# Designing an antibody against a bacterial N-succinyltransferase

Target sequence: MVREDFNKAGFRYVPNAVIRKSAFVAKNAVVMPSFINIGAYVDEGTMVDTWATVGSCAQIGKNVHLSGGVGIGGVLEPLQASPTIIEDNCFIGARSEIVEGVIVEQNSVISMGVYMVKVRGYMIEKKMR

Starting antibody Fv, heavy and light variable domains: VH: EVQLVESGGGLVQPGGSLRLSCAASGFPDDSYSIHWVRQAPGKGLEWIGEIIVSKGLTNVHEKFKDRFTISVDKAKNSAYLQMNSLRAEDTAVYYCTREDLNDVENFGLDVWGQGTLVTVSS VL: DIQLTQSPSSLSASVGDRVTITCRASESVSINGIQLLQWYQQKPGKAPKLLIYAASILESGVPSRFSGSGSGTDFTLTISSLQPEDFATYYCQQALSYITFGQGTKLEIK

This is the structural model for those sequences.
Amino acid sequence: MVREDFNKAGFRYVPNAVIRKSAFVAKNAVVMPSFINIGAYVDEGTMVDTWATVGSCAQIGKNVHLSGGVGIGGVLEPLQASPTIIEDNCFIGARSEIVEGVIVEQNSVISMGVYMVKVRGYMIEKKMR
Amino acid sequence: EVQLVESGGGLVQPGGSLRLSCAASGFPDDSYSIHWVRQAPGKGLEWIGEIIVSKGLTNVHEKFKDRFTISVDKAKNSAYLQMNSLRAEDTAVYYCTREDLNDVENFGLDVWGQGTLVTVSS
Amino acid sequence: DIQLTQSPSSLSASVGDRVTITCRASESVSINGIQLLQWYQQKPGKAPKLLIYAASILESGVPSRFSGSGSGTDFTLTISSLQPEDFATYYCQQALSYITFGQGTKLEIK
């Protein structure tokens, strides 16, 4: 089920973006053709750029830039105890993958083509080929 | 050819200190981590910790944090394991080994040194 | 720490036999669909050699008679037709929560 009440929400929408009905997108956000899944939260001023995917229940802070092709991990398949969180003012470089349950701390800049995963008690960035 | 070579092992008395070196050669970039793994005589493998070479970021198992430190000298392409307050149970062959950070699916240790023997005995 | 228990602790087999070694983790070693479970071979006096990563992916240069399977907590290493050079100790290893190794399985060839 997709949302159809975009004109009332105070965010900018471009045709072909898919926003699931239970997802929240705050005012002054910009949503390019992309996918925002069930239970996701996208805060004020955030840019969800072309072909980005915001996974289920992921929490995206204020003034975040999710560059083209970025994947933000979800929590519904399989079920996860911890949502993926992108804190305020982060820039996520194109085609990077932020794995389920990762927390990207405020004011972070993540390079293009990075696979960010929490293993062994800390965040590891693997480079995609 | 990528290679890792350990050195610095030897005989040391309990309470002593020893620094092991791991010389890396033939690696195309600095997108890897160096791990230290030890093996007591006749026993299995035990992970000590790691260092991400490009950032100098370390992760040492809680068991060793108060006595063992891992560092890197990028100019010499070498990693180090500083071992302090050594005990008899630290007697083992110490290996350095690589994790390649250019492969998103491979979290394995794919390049190993030959090992260096540390004997802690009075 | 995630405990890895291998079975059996040792076994003897003949050249040509199919050998199966299991590894059980005390908790899941999966993240984002990737099994952080590796298999190593170690011959006496030598460093371990990576055989399999991500539970089932064969490391370059490893003979195709080696295979791995499993997910979550239960994993298997299989040697389809045992060769004389396969005499070694085999370890499973997880990389999700620190790094831990199984206790090892010693394979002796009759």
């Amino acid at each position: 089920m997709v949302r159809e009440d975009f004109n009332k929400a105070g965010f900018r929408y471009v045709p072909n973006a898919v926003i699931r009905k239970s997802a929240f997108v705050a005012k002054n956000a910009v949503v390019m053709p992309s996918f925002i899944n069930i239970g996701a939260y996208v805060d004020e001023g955030t840019m969800v750029d072309t072909w980005a995917t915001v996974g289920s229940c992921a929490q995206i802070g204020k003034n975040v830039h999710l560059s083209g092709g970025v994947g933000i991990g979800g929590v519904l398949e399989p079920l996860q105890a911890s949502p993926t969180i992108i804190e305020d003012n982060c820039f996520i470089g194109a085609r990077s993958e932020i794995v389920e349950g990762v927390i990207v701390e405020q004011n972070s800049v993540i390079s293009m083509g990075v696979y960010m995963v929490k293993v062994r008690g800390y965040m590891i960035e693997k480079k995609m080929r | 050819e990528v290679q890792l070579v350990e050195s610095g092992g030897g005989l040391v008395q309990p309470g002593g200190s020893l620094r092991l070196s791991c010389a890396a050669s033939g690696f195309p970039d600095d997108s890897y981590s160096i791990h230290w793994v030890r093996q007591a005589p006749g026993k299995g493998l035990e992970w000590i910790g790691e260092i991400i070479v490009s950032k100098g970021l370390t992760n040492v198992h809680e068991k060793f944090k108060d006595r063992f430190t891992i560092s890197v000298d990028k100019a010499k392409n070498s990693a180090y394991l500083q071992m302090n307050s050594l005990r008899a149970e630290d007697t083992a062959v110490y290996y350095c080994t690589r994790e390649d950070l250019n492969d998103v699916e491979n979290f394995g240790l794919d390049v190993w040194g030959q090992g260096t023997l540390v004997t802690v005995s009075s | 720490d995630i405990q890895l228990t291998q079975s059996p602790s040792s076994l003897s087999a003949s050249v040509g036999d199919r050998v199966t070694i299991t590894c059980r983790a005390s908790e899941s070693v999966s993240i984002n669909g990737i099994q952080l479970l590796q298999w190593y071979q170690q011959k006496p006096g030598k460093a371990p050699k990576l055989l399999i990563y991500a539970a089932s992916i064969l490391e370059s240069g490893v003979p195709s008679r080696f295979s791995g399977s499993g997910s979550g907590t239960d994993f298997t290493l299989t040697i389809s037709s045992l060769q004389p050079e396969d005499f070694a100790t085999y370890y499973c290893q997880q990389a999700l929560s620190y790094i831990t190794f199984g206790q090892g399985t010693k394979l002796e060839i009759k």

The target came from bacterial 2,3,4,5-tetrahydropyridine-2,6-dicarboxylate N-succinyltransferase. The site consisted mainly of strands and adjoining loops between Tyr115 and Arg129, together with Val99. It presented positive charges at Arg120, Lys126 and Lys127, aromatic rings at Tyr115 and Tyr122, and nonpolar surface at Val99, Val117 and Val119.

All structures and binding effects here were computed, not measured. Residues were numbered sequentially along each chain, and each variant was compared with the working design, meaning the best one up to that point.

## Light position 95 and target Arg120

Light A95Y, in CDR-L3, was predicted to be strongly detrimental to binding relative to the starting design. Light Ala95 had hydrogen-bonded to target Arg120 through its backbone. With tyrosine, the complex could not be modelled reliably, perhaps because the ring needed more room than the position offered.

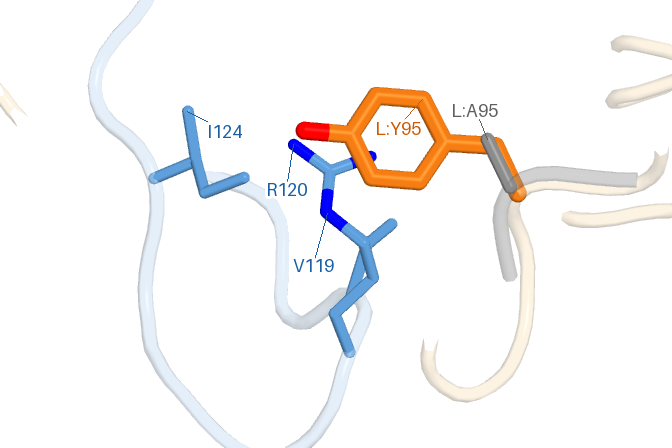
Light A95Y overlaid on the earlier pose near target Val119, Arg120 and Ile124, with the old side chain gray, the new one orange and target residues blue. Dashes in these pictures mark polar contacts in a single prediction; the text follows the consensus of the predictions, so the two can differ.

Light A95W gave what was expected to be a far poorer binder than the working design. Tryptophan also left the pose uncertain, so the bond to target Arg120 could not be assessed. Together, the aromatic substitutions suggested little tolerance for bulk here.

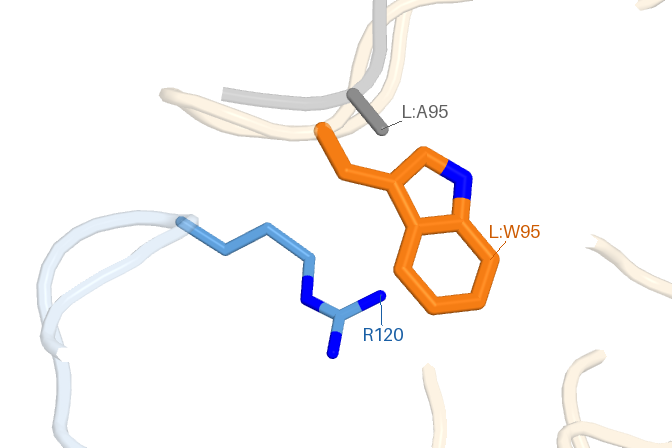
Light A95W beside target Arg120.

Taken on its own, light A95G appeared neutral for predicted binding. Glycine kept the backbone hydrogen bond to target Arg120, which required no side chain. A small residue seemed sufficient, and alanine stayed.

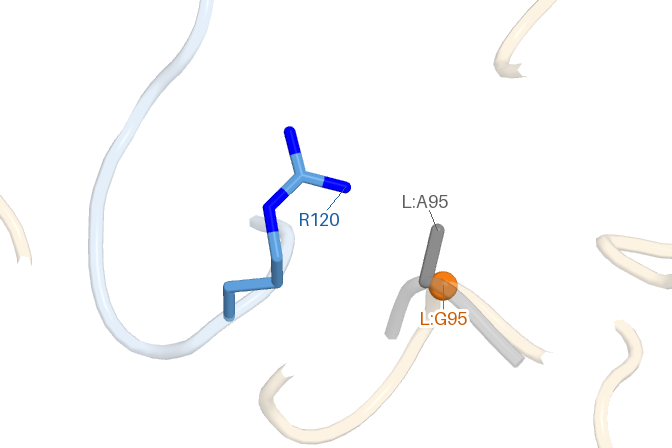
Light A95G beside target Arg120.

## The heavy chain's acidic residues and neighboring CDR-L3

Heavy E99N, in CDR-H3, probably left the antibody binding less tightly, according to the prediction. Heavy Glu99 had formed salt bridges with target Arg120 and Lys126. The variant had no dependable pose, but a shorter, neutral asparagine could not have supplied that charge pairing.

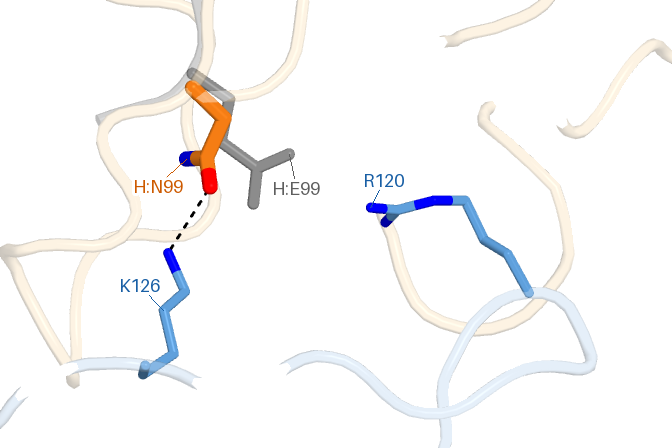
Heavy E99N with target Arg120 and Lys126.

For heavy E50D, in CDR-H2, the computed effect on binding was unfavorable. Heavy Glu50 had rested against target Arg120 and Tyr122, making a salt bridge to the first and a hydrogen bond to the second. Aspartate preserved the charge but was one methylene shorter, so reach probably mattered, although its own contacts were uncertain.

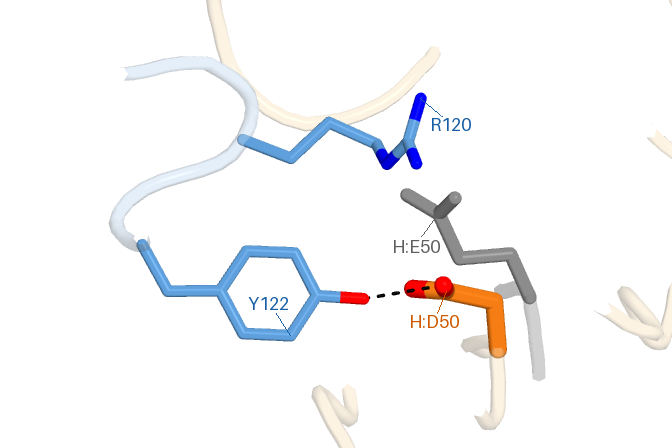
Heavy E50D with target Arg120 and Tyr122.

Heavy D100Y and D103N together, both in CDR-H3, were predicted to be detrimental relative to the working design. The backbone of heavy Asp100 had hydrogen-bonded to target Lys126, while heavy Asp103 grazed target Lys126, Lys127 and Arg129. Removing negative charge near this basic stretch may have cost attraction, but the new pose was unreliable and neither substitution could be blamed alone.

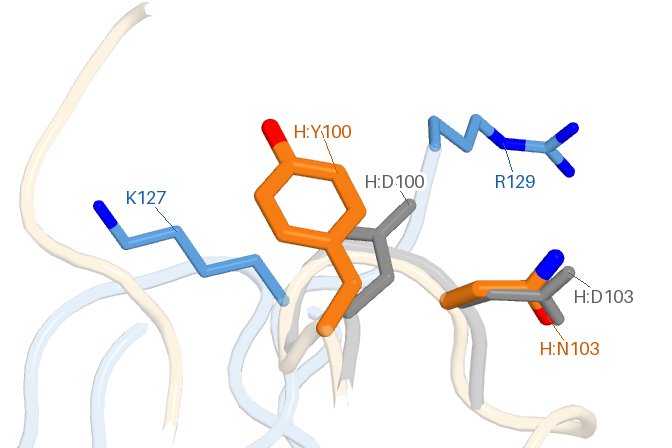
Heavy D100Y and D103N with target Lys127 and Arg129.

Heavy E50W with light S97F made a far poorer binder in the prediction. Tryptophan removed the carboxylate that had engaged target Arg120 and Tyr122, while phenylalanine added bulk where light Ser97, in CDR-L3, had only brushed that arginine. No trustworthy pose emerged, and the two effects could not be separated.

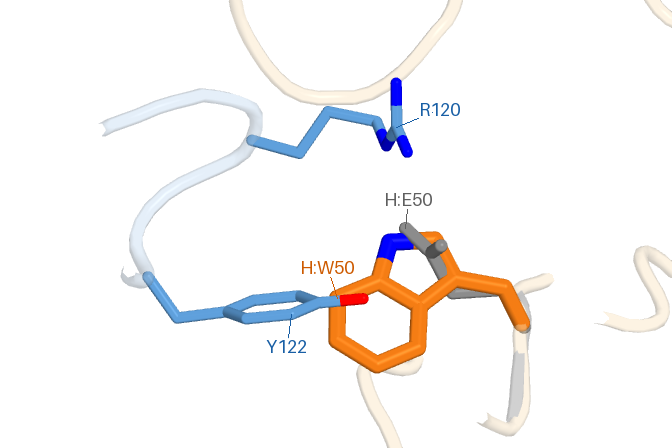
Heavy E50W overlaid on the earlier pose near target Arg120 and Tyr122.

By itself, light Y98P, in CDR-L3, appeared to favor binding in the model. Tyrosine and proline each made only glancing contact with target Arg120, so the contacts did not explain the gain. Proline restricts backbone rotation and may have altered the loop's preferred shape. This variant became the working design.

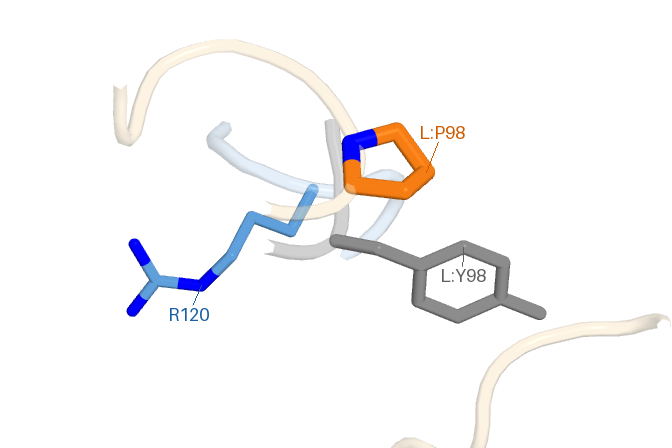
Light Y98P beside target Arg120.

Heavy E99L was expected to leave the antibody binding much less tightly. Leucine could not form the salt bridges to target Arg120 and Lys126, and the antibody's placement became uncertain. Both substitutions here removed the charge, and leucine also lacked any polar group, a plausible reason for its larger penalty.

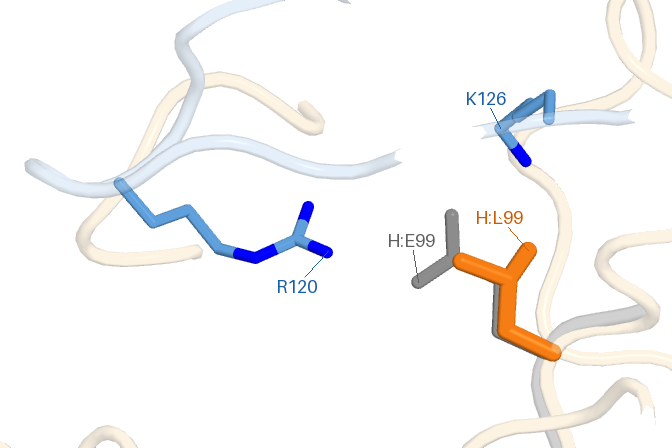
Heavy E99L overlaid on the earlier pose near target Arg120 and Lys126.

## The light loops at target Tyr115 and Arg120

The predicted effect of light I34Y, in CDR-L1, was unfavorable. In the working design, light Ile34 only skimmed target Tyr115, whereas the new tyrosine packed against it. The added contact did not account for the loss, and showed that touching more of the target need not improve a design.

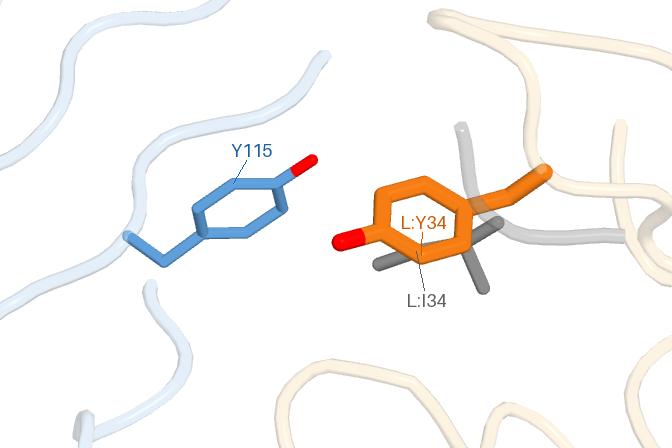
Light I34Y beside target Tyr115.

Light S97G with light P98Y was predicted to benefit binding relative to the working design. Light position 97 still scarcely reached target Arg120, but the restored Tyr98 now lay against it. This variant became the working design.

Because the proline was undone, only light S97G distinguished this design from the start, where the same tyrosine had made little contact. Glycine can adopt backbone angles that other residues disfavor, and may have let the loop bring the ring into place.

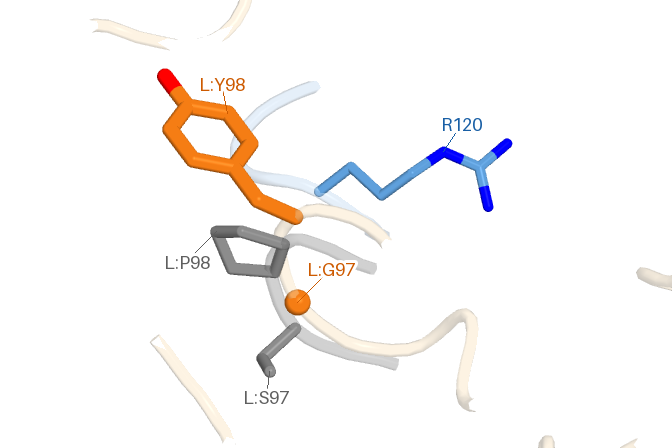
Light S97G and P98Y beside target Arg120.

Light Y98G yielded a poorer predicted binder than the working design. Glycine gave up the ring's packing against target Arg120. Heavy Trp47, in the framework, and heavy Glu50 also stopped packing on that arginine, although light Leu36 gained contact with target Val119. In this version of the loop, the tyrosine seemed to help organize the arginine's surroundings.

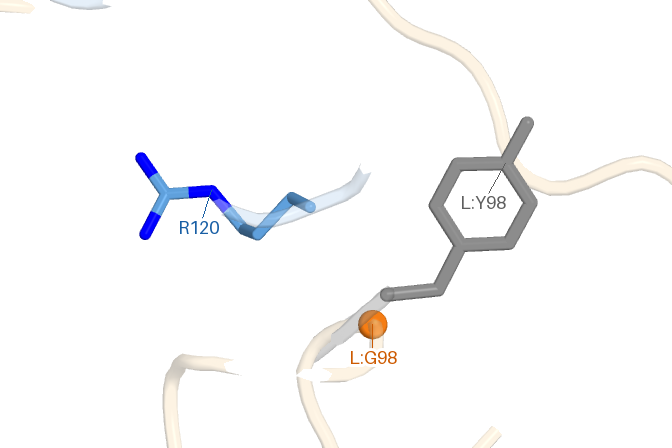
Light Y98G beside target Arg120.

Taken together, light L96F and I99V, in CDR-L3, appeared neutral for computed binding. Light Phe96 kept the backbone-to-backbone hydrogen bond with target Arg120. The smaller light Val99 lost most of isoleucine's contact with that arginine, and heavy Trp47 lost its packing there too. The substitutions may have been individually harmless or may have offset each other, and neither was kept.

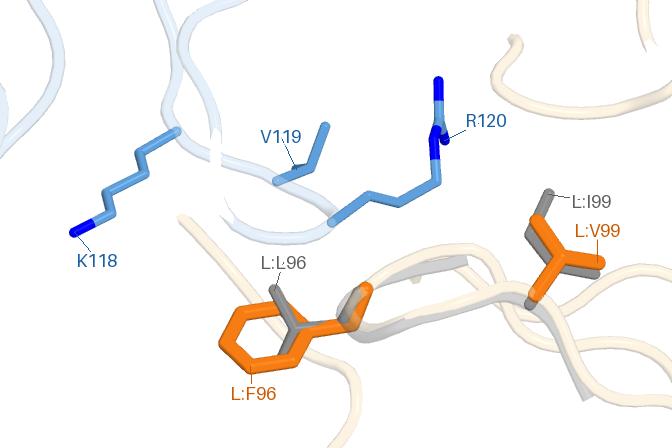
Light L96F and I99V with target Lys118, Val119 and Arg120.

## Contacts along the target's strands

Heavy L101E, in CDR-H3, probably loosened binding, as modelled. Its backbone hydrogen bond to the backbone of target Lys127 survived, but leucine's packing against target Lys126 disappeared. Heavy Asp103 also lost its backbone bond to that Lys126, and heavy Phe107 its contact with target Val119, while light Ile34 gained packing on target Tyr115. Lysine has a long hydrocarbon stem, and nonpolar contact with it was apparently worth more here than another negative charge.

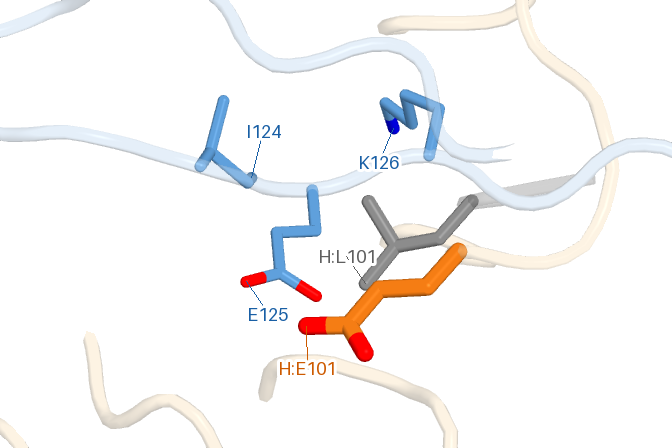
Heavy L101E with target Ile124, Glu125 and Lys126.

For light N32D, in CDR-L1, the computed effect on binding was favorable. Aspartate retained asparagine's packing on target Val99 and its hydrogen bond to target Tyr115, and added packing against that tyrosine. A carboxylate is a strong hydrogen-bond acceptor and may have suited the tyrosine better, with almost no change in size. The substitution joined the working design.

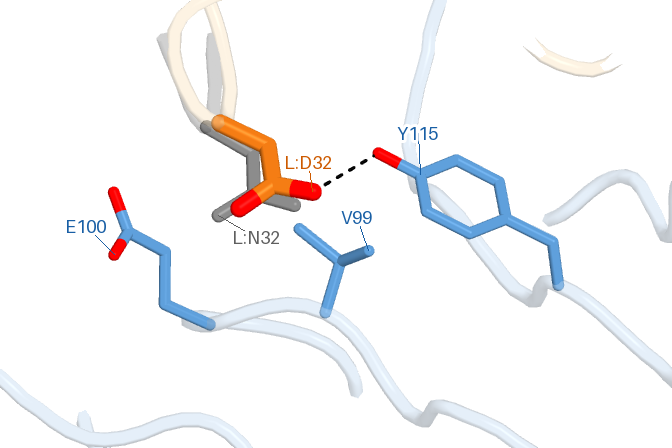
Light N32D with target Val99, Glu100 and Tyr115.

Heavy L57K, in CDR-H2, was predicted to be neutral relative to the working design. Lysine lay against target Tyr122 as leucine had, and added a hydrogen bond to the backbone of target Met123. The cost of ordering and partly dehydrating a flexible, charged side chain may have cancelled that gain. Leucine stayed.

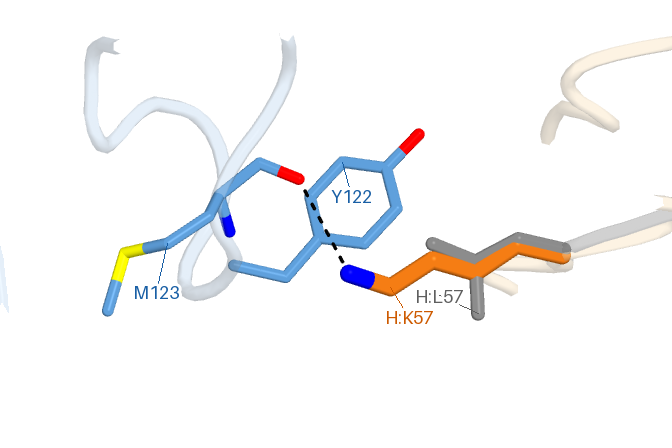
Heavy L57K with target Tyr122 and Met123.

Heavy V104L, in CDR-H3, produced what was expected to be a far poorer binder. Leucine contacted target Tyr115 and Met128 just as valine had, and heavy Phe107 gained packing on target Ile124. These contacts left the large loss unexplained, although the longer side chain may have strained the loop's fit.

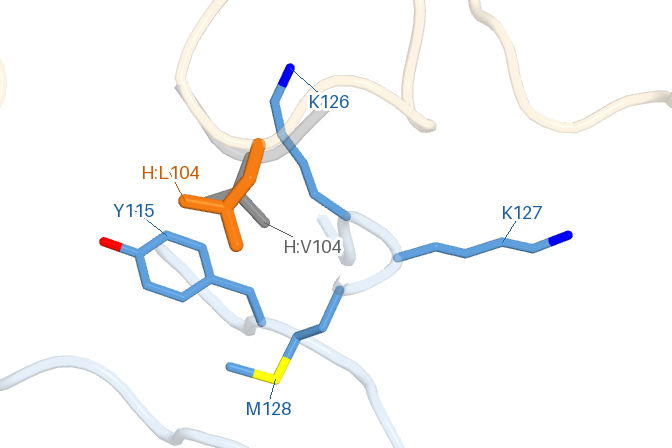
Heavy V104L with target Tyr115, Lys126, Lys127 and Met128.

## The whole interface

The best design overall carried light N32D and light S97G, with the heavy chain unchanged. It was predicted to be a far better binder than the start, and its interface was modelled with confidence.

Final sequence: VH: EVQLVESGGGLVQPGGSLRLSCAASGFPDDSYSIHWVRQAPGKGLEWIGEIIVSKGLTNVHEKFKDRFTISVDKAKNSAYLQMNSLRAEDTAVYYCTREDLNDVENFGLDVWGQGTLVTVSS VL: DIQLTQSPSSLSASVGDRVTITCRASESVSIDGIQLLQWYQQKPGKAPKLLIYAASILESGVPSRFSGSGSGTDFTLTISSLQPEDFATYYCQQALGYITFGQGTKLEIK

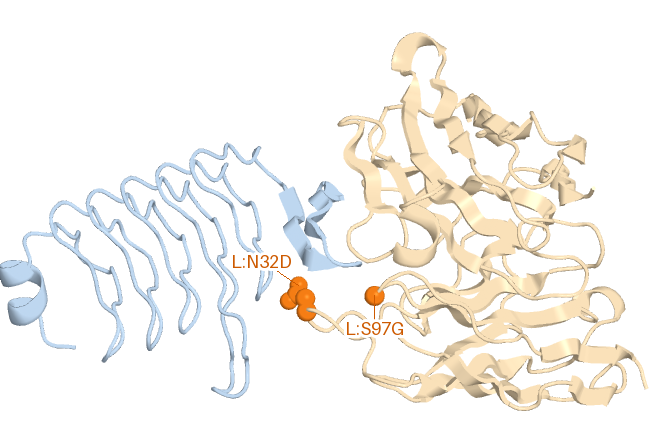
The final complex, with the target pale blue, the antibody pale orange and the side chains that differ from the start as orange spheres.

The predictions favored a binder organized around target Arg120 and Lys126. Glutamate at heavy 50 and 99 supplied charge and reach, while heavy Trp47 and light Tyr98 and Ile99 surrounded the arginine. Backbone hydrogen bonds from CDR-L3 and CDR-H3 held the arginine and lysine, respectively. The preferred CDR-L3 had a small residue at light 95 and glycine at light 97 beside the tyrosine.

Elsewhere, the predictions favored leucine at heavy 101 against target Lys126, valine at heavy 104 against target Tyr115 and Met128, and aspartate at light 32 against target Val99 and Tyr115. Heavy 57 accepted either leucine or lysine over target Tyr122. They disfavored shortening heavy Glu50, neutralizing heavy Glu99, placing an acid at heavy 101, lengthening heavy Val104, reducing light Tyr98 to glycine, and introducing large aromatic side chains at light 34 or 95.